The target is a DUF669 domain-containing protein from Bacillaceae, and the binder is a nanobody; residues in both are numbered sequentially along the chain shown.

Target sequence: MGEFDDIHMKFQELEDGRYIVRIEGFKREKTVHQTKPIRWDLKLMNESPLILPVKFSHIETNAGFQILMRELKNLGFSKPRSAKEFEEVMADLLGSIVEVSLTTTNKEEGYRELRFLRRLY

Starting nanobody: QVQLVESGGGLVQAGGSLRLSCVVSGSISNFKAMGWYRQAPGKQRELVAAITNSGLALYVDSVKGRFTISKDNAKKTVYLQMNSLKPEDTADYFCNLKDEQRPGYQVWGQGTQVTVSS

Computed backbone of the complex, before any changes:
Amino acid sequence: MGEFDDIHMKFQELEDGRYIVRIEGFKREKTVHQTKPIRWDLKLMNESPLILPVKFSHIETNAGFQILMRELKNLGFSKPRSAKEFEEVMADLLGSIVEVSLTTTNKEEGYRELRFLRRLY
Amino acid sequence: QVQLVESGGGLVQAGGSLRLSCVVSGSISNFKAMGWYRQAPGKQRELVAAITNSGLALYVDSVKGRFTISKDNAKKTVYLQMNSLKPEDTADYFCNLKDEQRPGYQVWGQGTQVTVSS
Repeated sequence: MGEFDDIHMKFQELEDGRYIVRIEGFKREKTVHQTKPIRWDLKLMNESPLILPVKFSHIETNAGFQILMRELKNLGFSKPRSAKEFEEVMADLLGSIVEVSLTTTNKEEGYRELRFLRRLY
Repeated sequence: QVQLVESGGGLVQAGGSLRLSCVVSGSISNFKAMGWYRQAPGKQRELVAAITNSGLALYVDSVKGRFTISKDNAKKTVYLQMNSLKPEDTADYFCNLKDEQRPGYQVWGQGTQVTVSS
């Protein structure tokens, strides 16, 4: 047994795969890169000491917006037709329990993505 | 229209058990996800447990190992078995129904009081 085996778990990461999370909140904040994504507050519902990566939705770009629209469709929402409808959809997501995928998109840089797959509750 | 009626609340000593029932009435399929929430005086209503349409049970950390959620589709009933009760479990308990095909749709019951004495 190695000298530091008692802290082994501190270096473990969640594996790529599917997880169940509760949507605890979201907010839009400027980043140090002067972008303004949605930052999601997600709580892992599986018993695990490991930390879920932070999910951002980069809705200022067309690509990021379309990703979120697909995610909302996966969760059962029709595409919102206005900013007001979008706000209503986001409010309805609070407290939802959803399945997410965790995938590594760039092994070299360690980039990982969380995507909403379906609503469970 | 759909209605939820809770029952099974009451006064119980710490360490005791209660089983809550929530009966769903009205025209609805058996493919709905359901949950139990609770609200103590002066606190926000909080999730306790949920059971998905497929029967997967999910729990918040404070009740894991002590509470069990289950459903009986034939009886349109969802149960919450509460074991090893603590005074901090004292609250009004509410049943909630959501519809995966109608986002934003939900139905609440009127609640049943659980009081756990020390």

The structures and the changes in binding described here are a computational model's predictions, and none of them was observed in an experiment.

The first step combined two mutations, G to N at position 35 in CDR1 and L to Y at position 56 in CDR2. In the starting design, which served as the first reference, G35 only grazed the target's Y121, and L56 made similarly light contact with the target's I20. The double mutant ranked far lower, so the reference was kept. The model no longer placed the nanobody with any confidence, which leaves no new contacts to read. Both new side chains are larger and more polar than the ones they replaced, and that may have suited neither spot, though the pair cannot be separated.

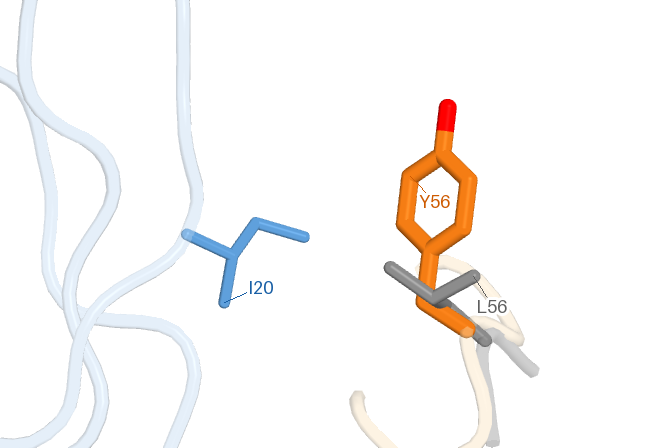
L to Y at position 56, with the old side chain in gray, the new one in orange and the target's I20 in blue, the variant laid onto the earlier design's pose. In every panel, a dashed line is a polar contact in that particular model; the discussion ignores those that don't recur across predictions.

Next came G to D at position 35, L to R at position 58 and G to K at position 104. L58, in CDR2, packed against the target's I20, M45 and I97, an apolar cluster. G35 lay lightly against Y121, and G104, in CDR3, lightly against the target's D92. This triple mutant also ranked far lower and was dropped. Again there was no dependable placement. A likely contributor is R58, which would set a charge among apolar target side chains, but the other two mutations may share the blame.

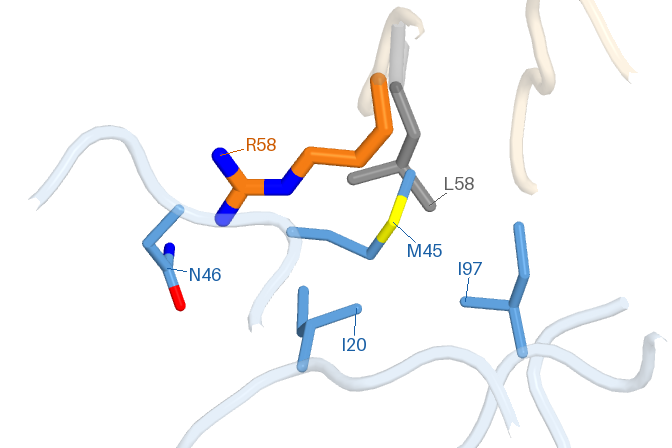
L to R at position 58 beside the target's I20, M45, N46 and I97, the variant laid onto the earlier design's pose.

The following step kept position 58 apolar, changing L to F there, together with R to K at position 102 and P to I at position 103. Before the change, L58 held its place against I20, M45 and I97, P103 packed on the target's G76 and F77, and R102 came only loosely near the target's R119. The variant fell far down the ranking, and the reference stood. The predicted interface dissolved once more. F is bulkier than L and may not have fitted the space L58 filled, but the contacts do not show which mutation mattered.

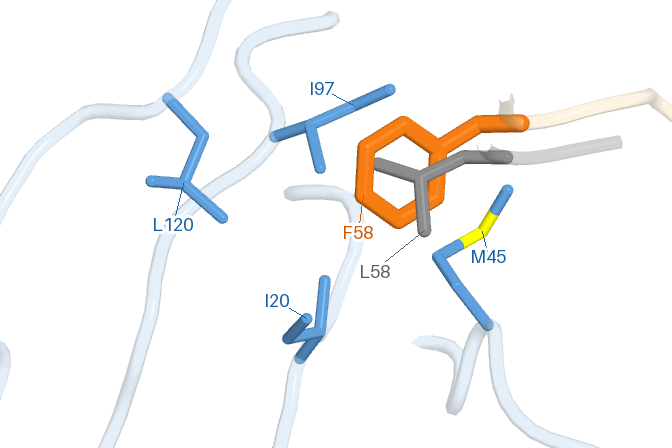
L to F at position 58, with the target's I20, M45, I97 and L120.

Three CDR3 mutations were then made together: D to E at position 99, P to F at position 103 and G to D at position 104. The backbone of D99 hydrogen-bonded to the target's R119, P103 packed on G76 and F77, and G104 lay close to D92 without much contact. The result ranked far lower than the reference, which was retained. This time the model did commit to a pose. E99 kept the backbone hydrogen bond, F103 packed on F77 and D92, and D104 still brushed D92, while the binder's K64 lost its packing on the target's E47. One plausible cost is the like charge of D104 next to D92, though the contacts alone do not account for so large a drop.

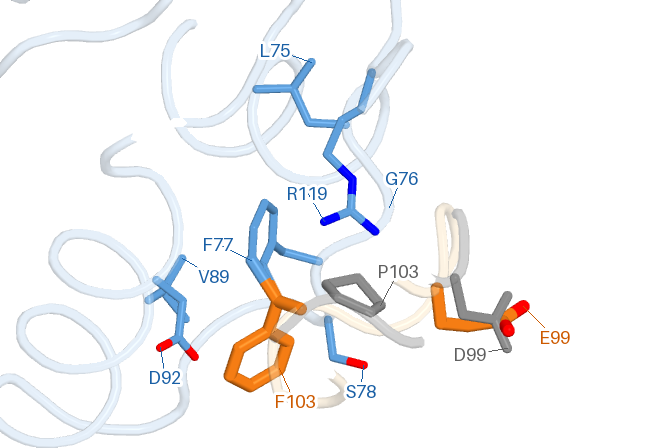
P to F at position 103 and D to E at position 99, with the target's L75, G76, F77, S78, V89, D92 and R119.

CDR3 was changed again with N to F at position 96, R to L at position 102 and G to Y at position 104. N96 had a hydrogen bond to the target's Y121, while R102 and G104 made only slight contact, with R119 and D92 respectively. The trio ranked far lower, and the reference did not change. No reliable pose came back. The F side chain cannot hydrogen-bond, so the link to Y121 may have been lost, but the two other mutations came with it.

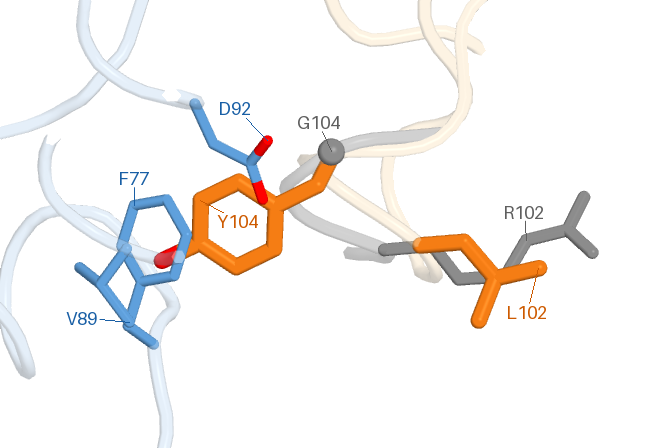
G to Y at position 104 and R to L at position 102 near the target's F77, V89 and D92, the variant laid onto the earlier design's pose.

The next step paired K to L at position 32 in CDR1 with N to D at position 53 in CDR2. Neither K32 nor N53 had a steady contact with the target. The pair ranked higher, and this design became the new reference. L32 now packed on the target's R118 and L120, and D53 formed a salt bridge with R118. The whole pose shifted as well: L56 gained packing on the target's R18, the backbone of A57 hydrogen-bonded to N46, and Y59 paired backbone to backbone with M45. In exchange, L47 let go of the target's R22, L58 of I97 and K64 of E47. The simplest inference is that an apolar side chain and an acid together suited a patch that offers both L120 and the positive charge of R118.

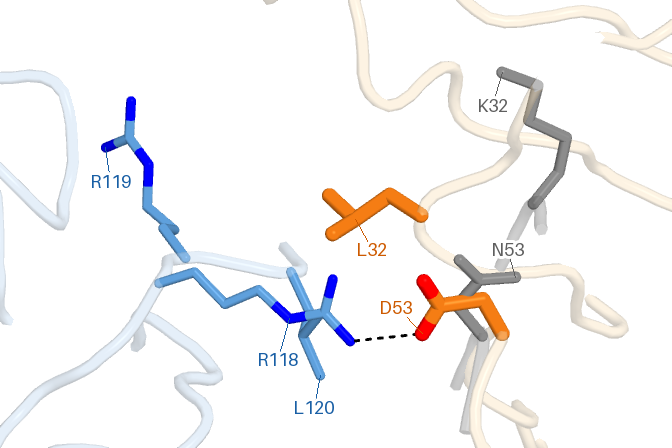
K to L at position 32 and N to D at position 53 beside the target's R118, R119 and L120, the old binder laid onto the new pose.

From this reference, A was changed to Q at position 33 and L to A at position 56. A33 packed on Y121, and L56 now packed on R18 and I20. The variant ranked far lower and was not carried forward. The model lost its confident placement. Cutting L56 back to A removes most of the apolar surface that met I20, and Q33 brings a polar group to Y121; either could have hurt.

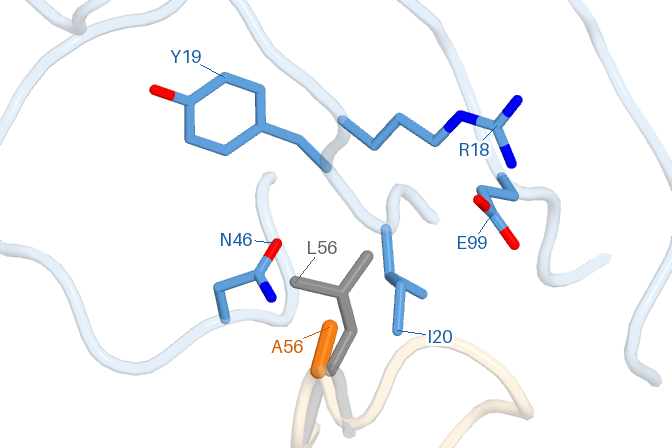
L to A at position 56 with the target's R18, Y19, I20, N46 and E99, the variant laid onto the earlier design's pose.

Another step changed three leucines: L to R at position 32, L to F at position 56 and L to F at position 58. They packed on R118 and L120, on R18 and I20, and on I20 and M45, in that order. The outcome was a far lower rank, with the reference unchanged. None of the three residues kept a trustworthy contact. R32 would bring a positive charge up to the target's R118, a probable source of repulsion, while the two F side chains add bulk whose effect cannot be singled out.

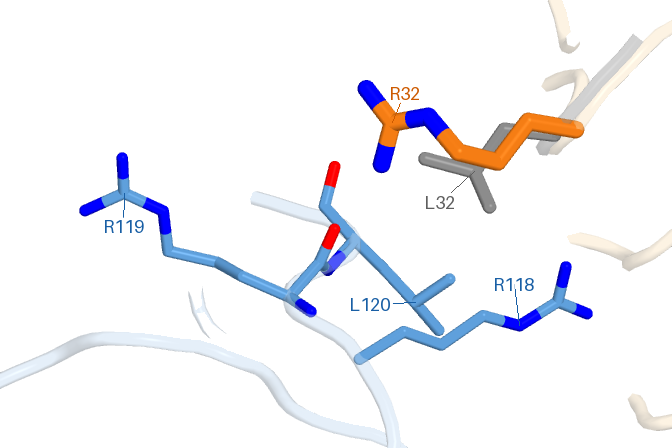
L to R at position 32 beside the target's R118, R119 and L120, the variant laid onto the earlier design's pose.

Then came S to F at position 29, A to V at position 33 and S to T at position 54. S29 and S54 had no steady contact with the target, and A33 packed on Y121. The combination ranked higher and replaced the reference. V33 now reached L120 as well as Y121, T54 just touched R118, and F29 still met nothing on the target. The side chain of K98, in CDR3, gained a hydrogen bond to the backbone of L120 while giving up its packing on that residue. The slightly larger apolar side chain of V33 is the most visible gain, though the three mutations were not tested apart.

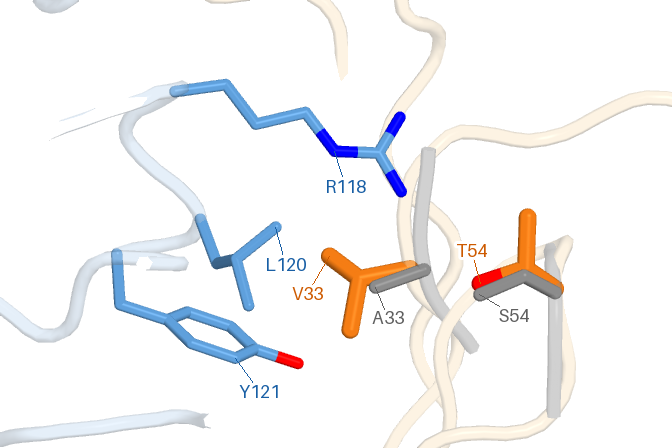
A to V at position 33 and S to T at position 54, with the target's R118, L120 and Y121.

L to F at position 32 was next combined with D to M at position 53. In the reference, L32 packed on R118 and L120, and D53 held its salt bridge with R118. The double mutant ranked far lower, leaving the reference in place. The placement was no longer credible. M53 carries no charge and so cannot replace the salt bridge, which is a reasonable explanation, but F32 was changed alongside it.

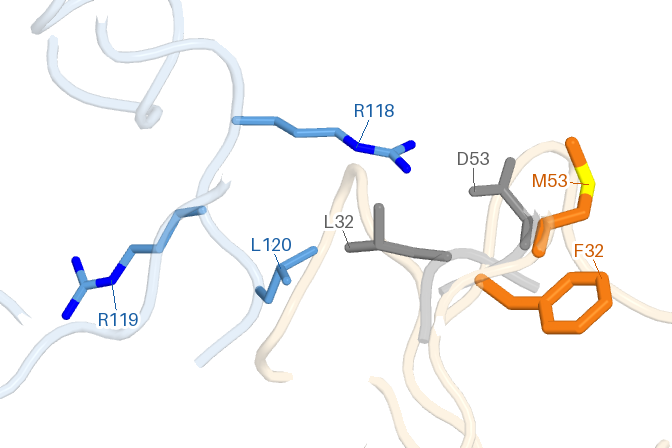
L to F at position 32 and D to M at position 53 near the target's R118, R119 and L120, the variant laid onto the earlier design's pose.

Position 32 was changed again, L to D, along with A to L at position 50 in CDR2. L32 had the same two partners, R118 and L120, and A50 packed on Y121. This variant too ranked far lower and was set aside. No firm interface was modelled. An acid at position 32 might have been expected to attract R118, but it would also put a charge against L120. L50, for its part, adds bulk beside Y121. Which of these counted is unresolved.

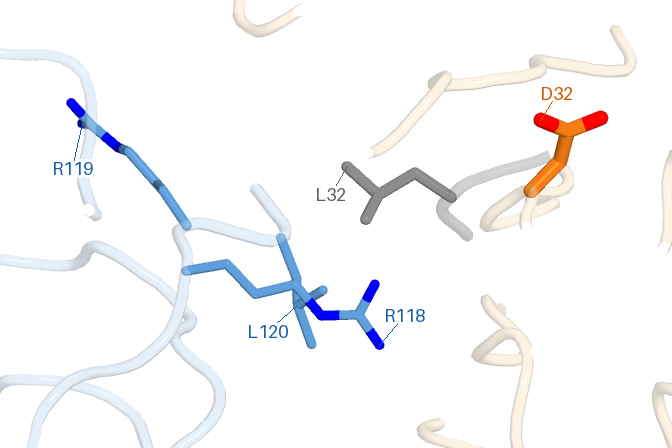
L to D at position 32, with the target's R118, R119 and L120.

The step after that joined L to W at position 32 with L to T at position 56. L32 lay on R118 and L120, and L56 packed on R18, I20 and the target's E99. The rank dropped far below the reference, which held. The predicted contacts could not be trusted at either position. T is smaller and more polar than L, so it would offer I20 less apolar surface, while W may have been too large for position 32.

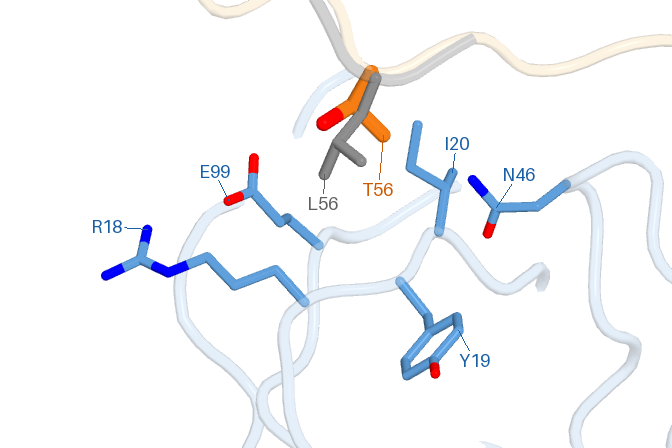
L to T at position 56 with the target's R18, Y19, I20, N46 and E99, the variant laid onto the earlier design's pose.

G to R at position 35 and L to Q at position 58 were tried together. G35 still made only faint contact with Y121, and L58 packed on I20 and M45. The pair ranked far lower, and the reference carried on. The model gave no settled pose. Q58 would put a polar group against two apolar side chains, a likely penalty, but R35 is also a drastic replacement for G.

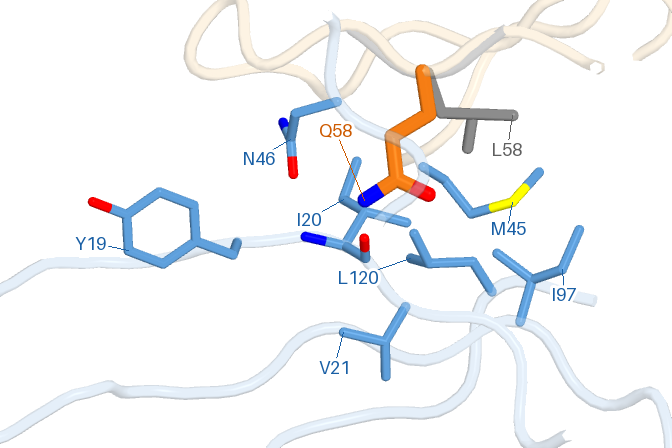
L to Q at position 58 with the target's Y19, I20, V21, M45, N46, I97 and L120, the variant laid onto the earlier design's pose.

Three CDR2 mutations followed: A to V at position 50, D to E at position 53 and L to K at position 56. A50 packed on Y121, D53 was salt-bridged to R118, and L56 covered R18, I20 and E99. The triple mutant ranked far lower and was discarded. Confidence in the pose vanished. E53 keeps the negative charge, so charge alone does not explain the fall. K56 would place a positive charge near R18 and against I20, which seems the clearer liability, although E99 is also close by.

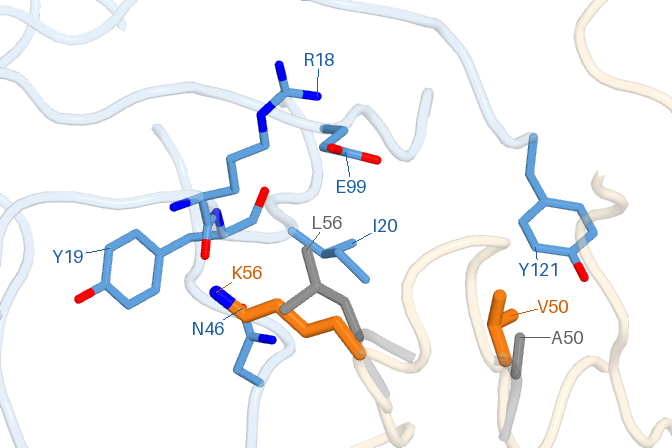
L to K at position 56 and A to V at position 50 with the target's R18, Y19, I20, N46, E99 and Y121, the variant laid onto the earlier design's pose.

Next, G to W at position 35 was paired with Y to W at position 59. G35 barely met Y121, whereas Y59 paired backbone to backbone with M45 and packed on E47. The variant ranked far lower, and the reference remained. Neither residue had a dependable contact afterward. W is much larger than G, so crowding at position 35 is a fair guess; what W59 contributed cannot be told from the contacts.

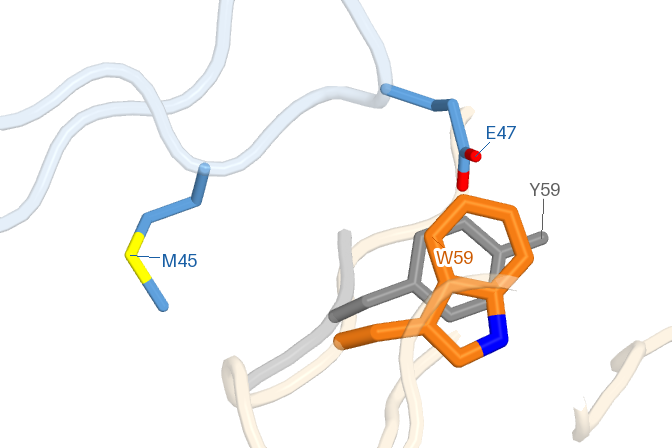
Y to W at position 59, with the target's M45 and E47.

L to R at position 32 then returned, this time with L to D at position 58. L32 packed on R118 and L120, and L58 on I20 and M45. The double mutant landed far lower, and the reference was unaffected. The modelled interface again failed to hold. Both mutations replace an apolar side chain with a charged one, with R32 facing the like charge of R118 and D58 facing I20 and M45.

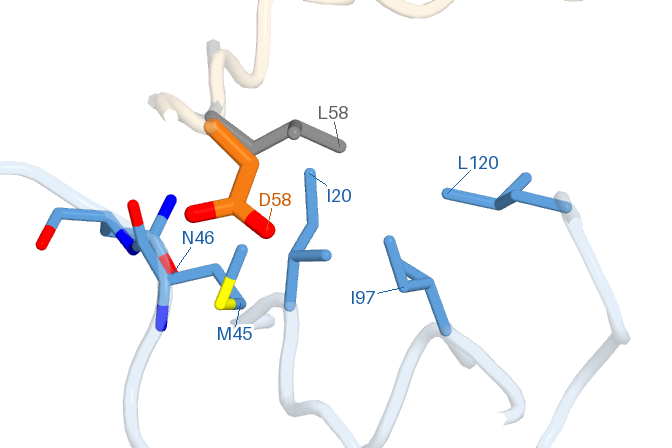
L to D at position 58 with the target's I20, M45, N46, I97 and L120, the variant laid onto the earlier design's pose.

L to K at position 56 also came back, now with A to L at position 57. L56 packed on R18, I20 and E99, and the backbone of A57 hydrogen-bonded to N46. The variant ranked far lower than the reference. No convincing placement emerged. K56 again exchanged apolar contact for a positive charge near R18, a plausible cause, while L57 added bulk where the backbone meets the target.

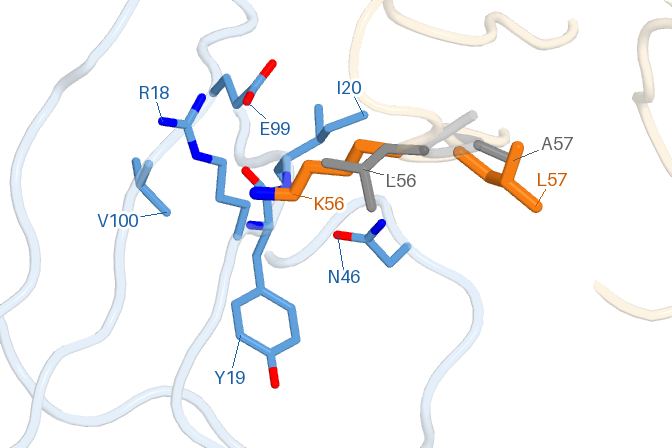
L to K at position 56 and A to L at position 57 with the target's R18, Y19, I20, N46, E99 and V100, the variant laid onto the earlier design's pose.

The best design was therefore the reference set by F29, V33 and T54 on top of L32 and D53. It ranked far higher than the starting nanobody, with a confidently predicted interface.

Final nanobody: QVQLVESGGGLVQAGGSLRLSCVVSGSIFNFLVMGWYRQAPGKQRELVAAITDTGLALYVDSVKGRFTISKDNAKKTVYLQMNSLKPEDTADYFCNLKDEQRPGYQVWGQGTQVTVSS

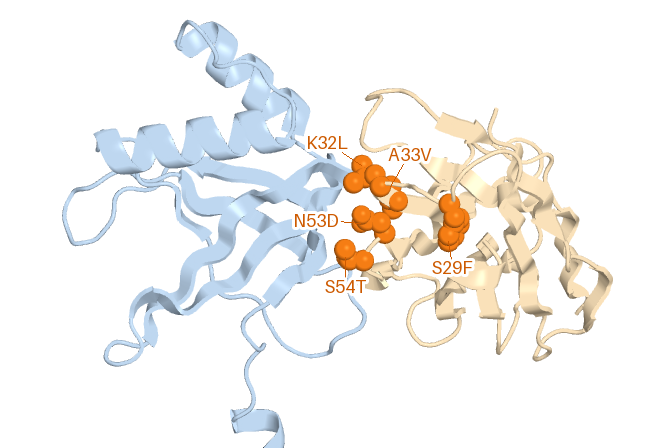
The whole final complex, with the target in pale blue, the binder in pale orange and the side chains that differ from the start as orange spheres.

The predictions favor a binder that meets this target with compact apolar side chains, backed by a few well-placed charges. L58 on I20 and M45, L56 on R18, I20 and E99, and L32 on R118 and L120 form the apolar core. Polar, charged and aromatic replacements at these three positions all accompanied large drops, as did the shorter A at position 56, though always alongside other mutations. V33 suits L120 and Y121, while Q there came with a failure. A50, Y37 and L47 also pack on Y121; larger residues at position 50 fared badly in company, and Y37 and L47 were never varied.

Charge should answer the target's basic residues. D53 pairs with R118 and D61 with K43, and a positive charge at position 32 or 56 looks unwise. Even E at position 53 appeared only in a failed combination, so the shorter D is the safer choice. The target's M45, N46 and E47 also call for backbone hydrogen bonds, supplied by Y59, A57 and G65, while the side chains of K64 and K98 bond to the backbones of L44 and L120. Position 35 is best left as G, since N, D, R and W each featured in a variant that ranked far lower. Because most mutations were tested in groups, these are preferences to test one at a time, not settled rules.